Student: The target is 8-oxo-dGTP diphosphatase from a Rhodospirillaceae bacterium: MRSQVTVGAVALFDRSHRVLVAQRPSDGSMPDVWEFPGGKQRVGEDIRSTACRETREELGIRIGEQKLCPFDVVQHSYETFDLVLHLFICSEWEGLLVPMVHNRLRWVPLRQLFSYRMPPADGPLVEKLVLAFGDT

The starting minibinder is: RRERLERIARRVFDRNRDTLRGNPRAAGLSDSELFDMFLAVVETADGRERLEFFQAFANGDVMDEMRRRYREAERRR

Tutor: All structures and binding outcomes here come from computation rather than measurement.

Student: Would a binder with tryptophan in place of Arg4, isoleucine in place of Leu5, serine in place of Gly47 and lysine in place of Leu51 outcompete the starting template?

Tutor: Arg4 and, marginally, Leu5 touch target Leu131; Gly47 hydrogen-bonds to target Asp135; Leu51 nestles against target Phe13, His17 and Phe133. The variant is predicted to lose heavily. The pose shifts, the Asp135 bonds disappear and Lys51 keeps only Phe133. Charge probably suits that aromatic patch poorly, though no change is isolated.

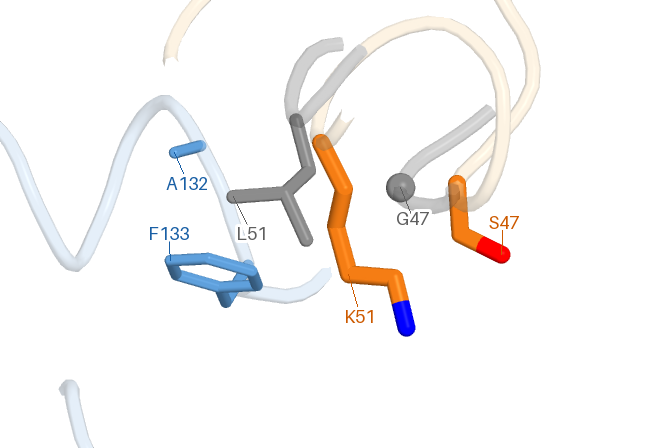
Lysine in place of Leu51 and serine in place of Gly47 near target Ala132 and Phe133, with old side chains gray (overlaid on the new pose), new ones orange and target residues blue. Here and below, any dashes link polar atoms that lie close in one sampled model; the discussion ignores those that don't recur across predictions.

Student: With tryptophan in place of Ile8 and tyrosine in place of Arg50, would binding get stronger?

Tutor: Ile8 sits among target Phe71, Lys128, Leu131 and Ala132, while Arg50 salt-bridges target Asp135. Predicted binding weakens sharply. No reliable pose emerges, so crowding and lost charge pairing are only guesses.

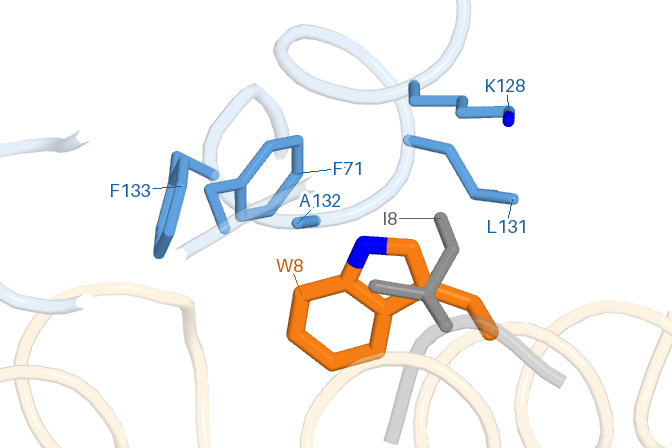
Tryptophan in place of Ile8, overlaid on the template's pose near target Phe71 and Leu131.

Student: Do asparagine in place of Asp46 and tryptophan in place of Phe54 strengthen or weaken binding?

Tutor: Loop residue Asp46 grazes target Asp135 and Thr136; Phe54, in helix 3, rests on target Ile89 and Phe133. They are predicted to weaken it greatly. Trp54 loses Ile89, and hydrogen bonds to target Ser91 and Glu92 go, suggesting the larger ring displaces its neighbors.

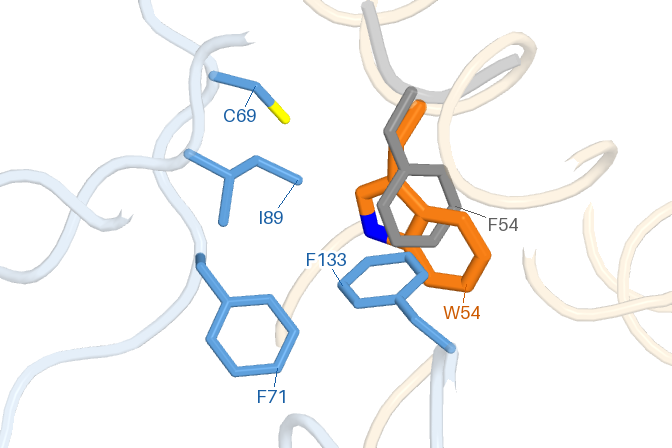
Tryptophan in place of Phe54 near target Ile89 and Phe133.

Student: How do tryptophan in place of Arg11, methionine in place of both Val12 and Asn16, and glutamine in place of Ala58 change binding?

Tutor: The originals contact target Asp72, Phe71, Pro70 and Cys69, respectively. Predicted binding stays about level, so the template stands. Gln58 keeps Cys69 and both methionines disengage. Trp11 lies against target Phe71 and Lys128, perhaps offsetting the lost Asp72 salt bridge.

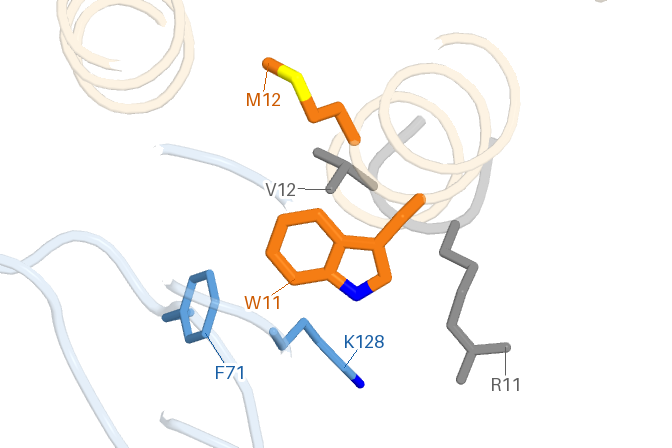
Tryptophan in place of Arg11 and methionine in place of Val12 near target Phe71 and Lys128, with the old binder overlaid.

Student: Is tryptophan in place of Phe54, alone, enhancing, neutral or detrimental?

Tutor: This replaces only the ring against target Ile89 and Phe133. It is strongly detrimental to predicted affinity. No dependable pose results; tryptophan is probably too bulky here.

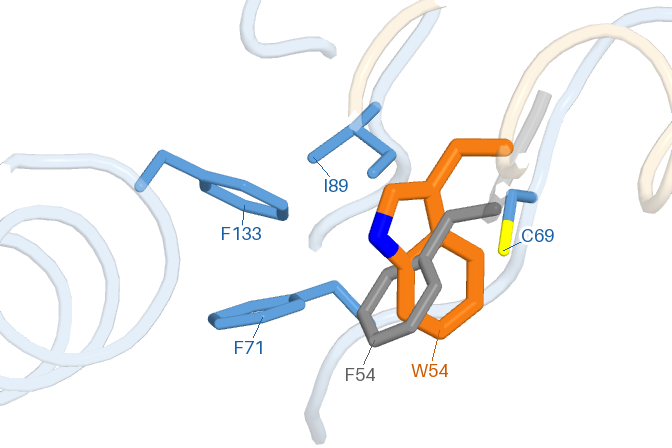
Tryptophan in place of Phe54, overlaid on the template's pose near target Ile89 and Phe133.

Student: Would that tryptophan, plus serine in place of Asn16, alanine in place of Glu43 and leucine in place of Gln55, outcompete the template?

Tutor: Asn16 touches target Pro70, Glu43 has no lasting contact, and Gln55 hydrogen-bonds to target Lys67 and Ser91. The variant is expected to lose badly. Leu55 reaches target Ile89 and Cys90, while Trp54 leaves Ile89 for target Phe71 and Ala132. Tryptophan is again the likely burden.

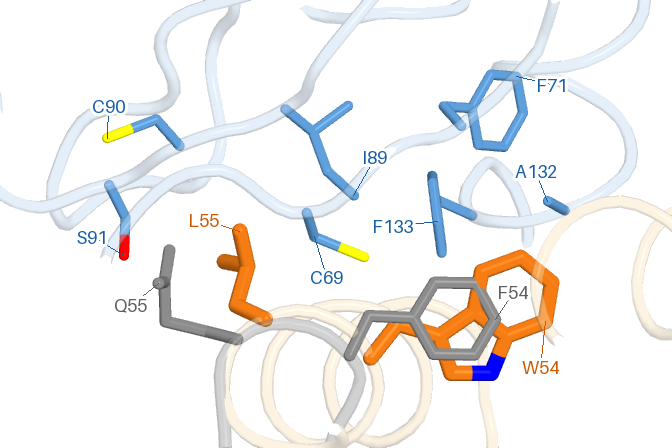
Leucine in place of Gln55 and tryptophan in place of Phe54 near target Ile89, Cys90 and Phe133.

Student: Would binding strengthen with glycine in place of Leu5, valine in place of Ile8, and methionine in place of both Arg15 and Leu51?

Tutor: Leu5 skims target Leu131, Ile8 and Leu51 fill largely hydrophobic patches, and binder Arg15 lies on target Pro70 and Val73. Predicted binding instead falls steeply. There is no trustworthy pose; glycine may loosen helix 1, and valine may underfill its site.

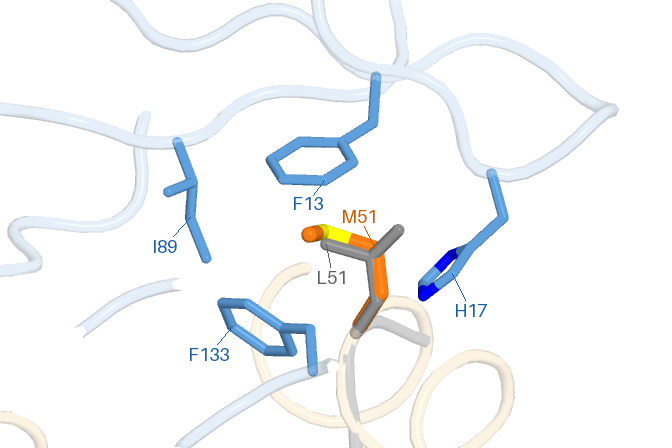
Methionine in place of Leu51 near target Phe13, His17 and Phe133.

Student: Does serine in place of Arg48 strengthen or weaken binding?

Tutor: Binder Arg48 leans on target His17 and Thr136. Serine is predicted to weaken binding greatly. It hydrogen-bonds to His17 and keeps Thr136, but contacts with target Glu92 vanish farther along helix 3. Arginine may help seat that helix.

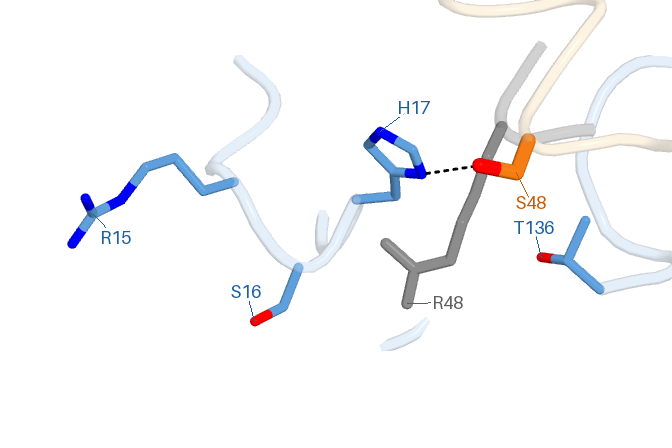
Serine in place of Arg48 near target His17 and Thr136.

Student: What do lysine in place of Arg4 and serine in place of Gly47 do?

Tutor: Arg4 touches target Leu131, and Gly47's backbone bonds to target Asp135. The pair erodes predicted binding. Lys4 keeps Leu131; Ser47 meets target Phe133 and bonds differently to Asp135. A side chain may obstruct the close backbone approach that glycine allows.

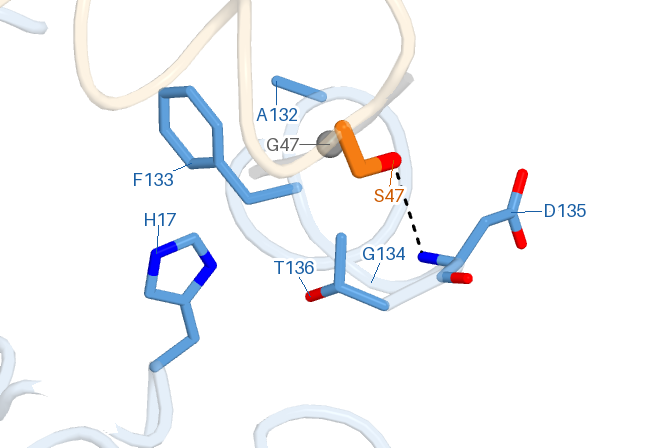
Serine in place of Gly47 near target Phe133 and Asp135.

Student: How would you classify glutamine in place of both Arg15 and Asn59?

Tutor: Binder Arg15 covers target Pro70 and Val73, and Asn59 hydrogen-bonds to target Glu92. The predicted effect is enhancing, and this becomes the template. Gln15 keeps Pro70 and bonds to target Phe71's backbone, while Gln59 only brushes target Gln66 and Lys67. Pairing an amide with exposed strand backbone may help, though neither change is isolated.

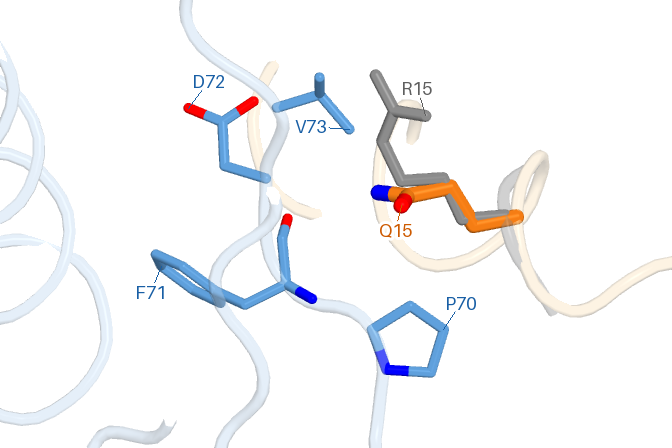
Glutamine in place of Arg15 near target Pro70 and Phe71.

Student: Would aspartate in place of Ile8 with leucine in place of Gln59 beat this template?

Tutor: Ile8 fills the patch around target Phe71 and Leu131, whereas Gln59 is peripheral. The variant is predicted to lose by far. No convincing pose forms, plausibly because burying aspartate's charge is costly.

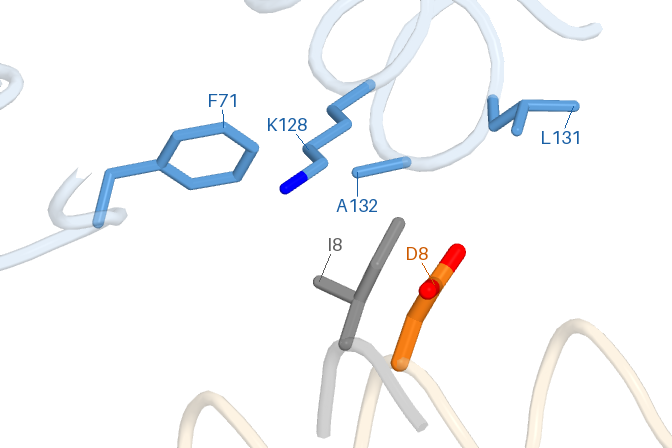
Aspartate in place of Ile8 near target Phe71 and Leu131.

Student: With methionine in place of Arg48, would binding get stronger?

Tutor: The arginine still rests on target His17 and Thr136. No, modelled binding weakens. Methionine keeps both contacts, although binder Leu51 loses a recently gained contact with target Ile89. A long nonpolar chain apparently cannot replace arginine.

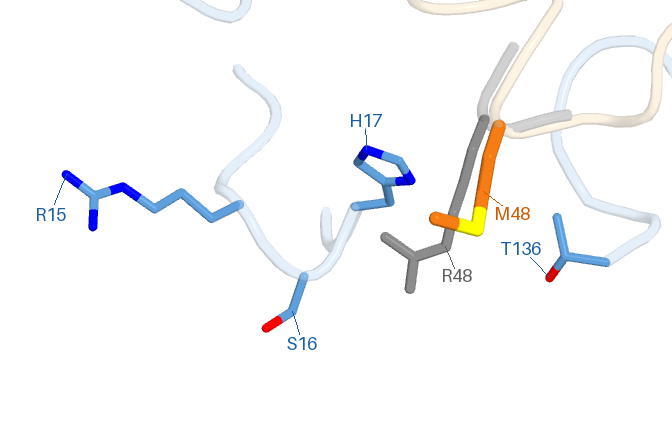
Methionine in place of Arg48 near target His17 and Thr136.

Student: Do methionine in place of Arg1, isoleucine in place of Gln15, asparagine in place of Arg48 and threonine in place of Gln59 strengthen or weaken binding?

Tutor: In this template Arg1 salt-bridges target Asp135, Gln15 bonds to target Phe71, Arg48 touches target His17 and Gln59 grazes target Gln66. They are predicted to weaken it. Asn48 hydrogen-bonds to His17, but losing the salt bridge and the Phe71 bond may outweigh that.

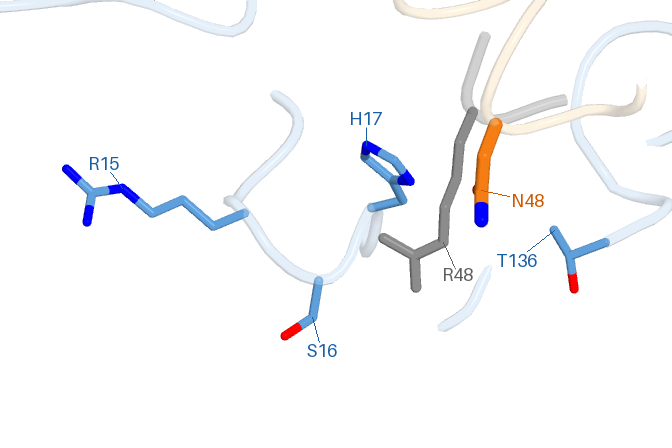
Asparagine in place of Arg48 near target His17 and Thr136.

Student: How do glutamine in place of Arg1, tryptophan in place of Arg11, proline in place of Gly47 and isoleucine in place of Arg48 affect binding?

Tutor: Arg1 and Gly47 hold target Asp135, Arg11 pairs with target Asp72, and Arg48 meets target His17 and Thr136. The changes severely erode predicted binding. Trp11 and Pro47 find nonpolar contacts, but these probably cannot repay the lost salt bridges and backbone bonds. Proline has no backbone hydrogen to donate.

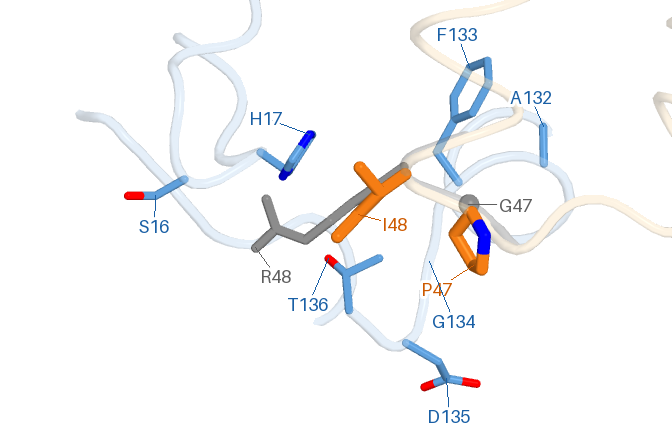
Proline in place of Gly47 and isoleucine in place of Arg48 near target His17, Phe133 and Asp135.

Student: Is leucine in place of Phe57 enhancing, neutral or detrimental?

Tutor: Phe57, in helix 3, has no consistent target contact. The change enhances predicted affinity and joins the template. Leu57 just brushes target Cys69, which binder Phe54 now reaches, and Asn16 bonds to target Pro70's backbone. The smaller residue may let its neighbors settle.

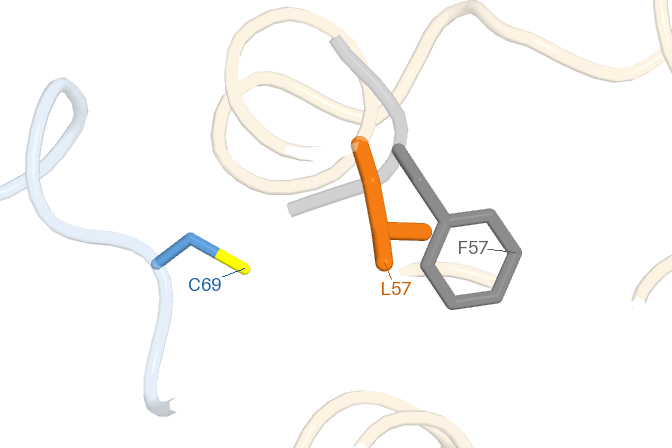
Leucine in place of Phe57 near target Cys69.

Student: Would leucine in place of Phe54 outcompete the template?

Tutor: Phe54 touches target Cys69, Ile89 and Phe133. Plausibly not; the predictions look evenly matched, so phenylalanine stays. Leucine keeps those contacts, suggesting hydrophobic fit matters more than aromaticity.

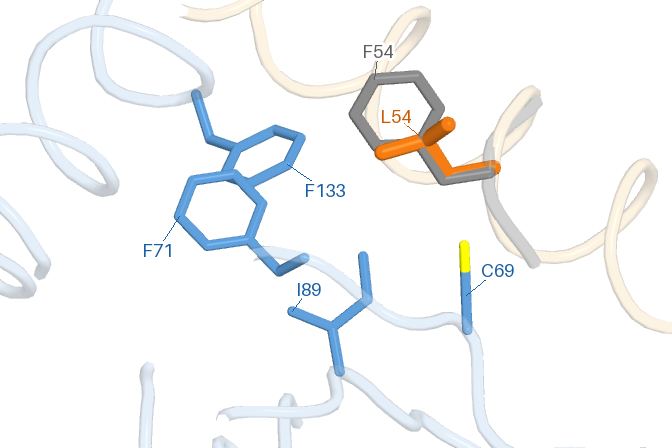
Leucine in place of Phe54 near target Cys69, Ile89 and Phe133.

Student: Would binding strengthen with serine in place of Val42, leucine in place of Ala45, arginine in place of Glu52 and methionine in place of Gln55?

Tutor: Val42 and Glu52 lack stable contacts, Ala45 skims target Asp135, and Gln55 bonds to target Lys67 and Ser91. Yes, predicted binding strengthens, and all four enter the template. Met55 lies against target Cys69, Ile89 and Cys90, while the others gain no contacts. Hydrophobic packing may be the reason, though methionine's contribution is not isolated.

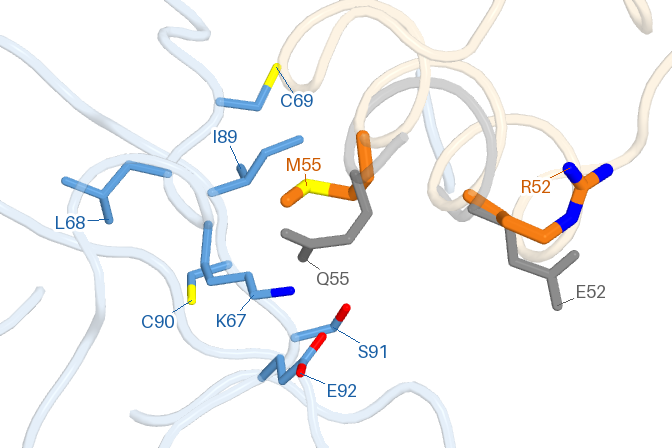
Methionine in place of Gln55 and arginine in place of Glu52, with target Cys69, Ile89 and Cys90.

Student: Does asparagine in place of Asp46, alone, strengthen or weaken binding?

Tutor: Asp46 lightly touches target Asp135 and Thr136. Neither; predicted binding is about the same, and the template stays. Asparagine sits similarly, so this charge seems unimportant.

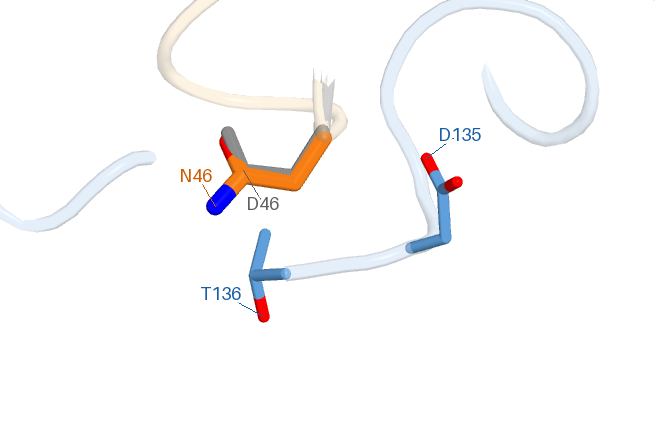
Asparagine in place of Asp46 near target Asp135 and Thr136.

Student: How does isoleucine in place of Met55 change binding?

Tutor: Met55 covers target Cys69, Ile89 and Cys90. Predicted binding is essentially unchanged, so methionine remains. Isoleucine keeps Ile89 and Cys90, which apparently suffices.

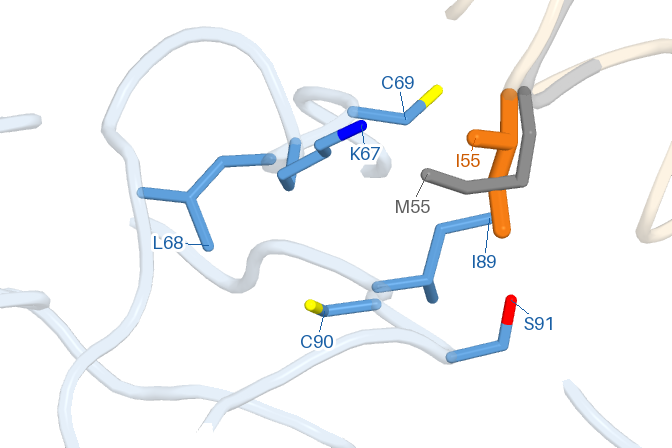
Isoleucine in place of Met55 near target Cys69, Ile89 and Cys90.

Student: Which design is best overall?

Tutor: The template carrying Gln15, Ser42, Leu45, Arg52, Met55, Leu57 and Gln59, confidently modelled and predicted to bind far better than the start: RRERLERIARRVFDQNRDTLRGNPRAAGLSDSELFDMFLAVSETLDGRERLRFFMALAQGDVMDEMRRRYREAERRR

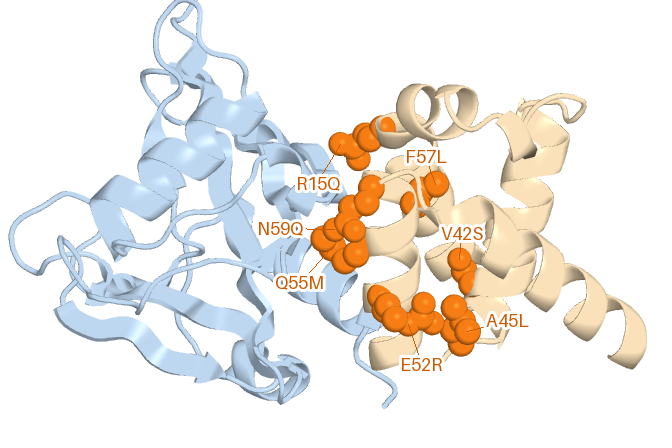
The final complex, with target pale blue, binder pale orange and changed side chains as orange spheres.

Student: What does this target want from a binder?

Tutor: The predictions favor moderately sized hydrophobic residues on helices 1 and 3: Ile8 against target Phe71 and Leu131, Leu51 against target Phe13 and Phe133, phenylalanine or leucine at 54, and methionine or isoleucine at 55 against target Ile89 and Cys90. Nearby, they prefer leucine to phenylalanine at 57.

Around that core, the favored designs pair binder Arg11 with target Asp72, Gln15 with target Phe71's backbone, Gly47 and Arg50 with target Asp135, and Arg48 with target His17. The predictions argue against tryptophan at 54 and against replacing Arg48. Less certainly, because those changes come in groups, they discourage charge at 8 or 51 and replacing Gly47.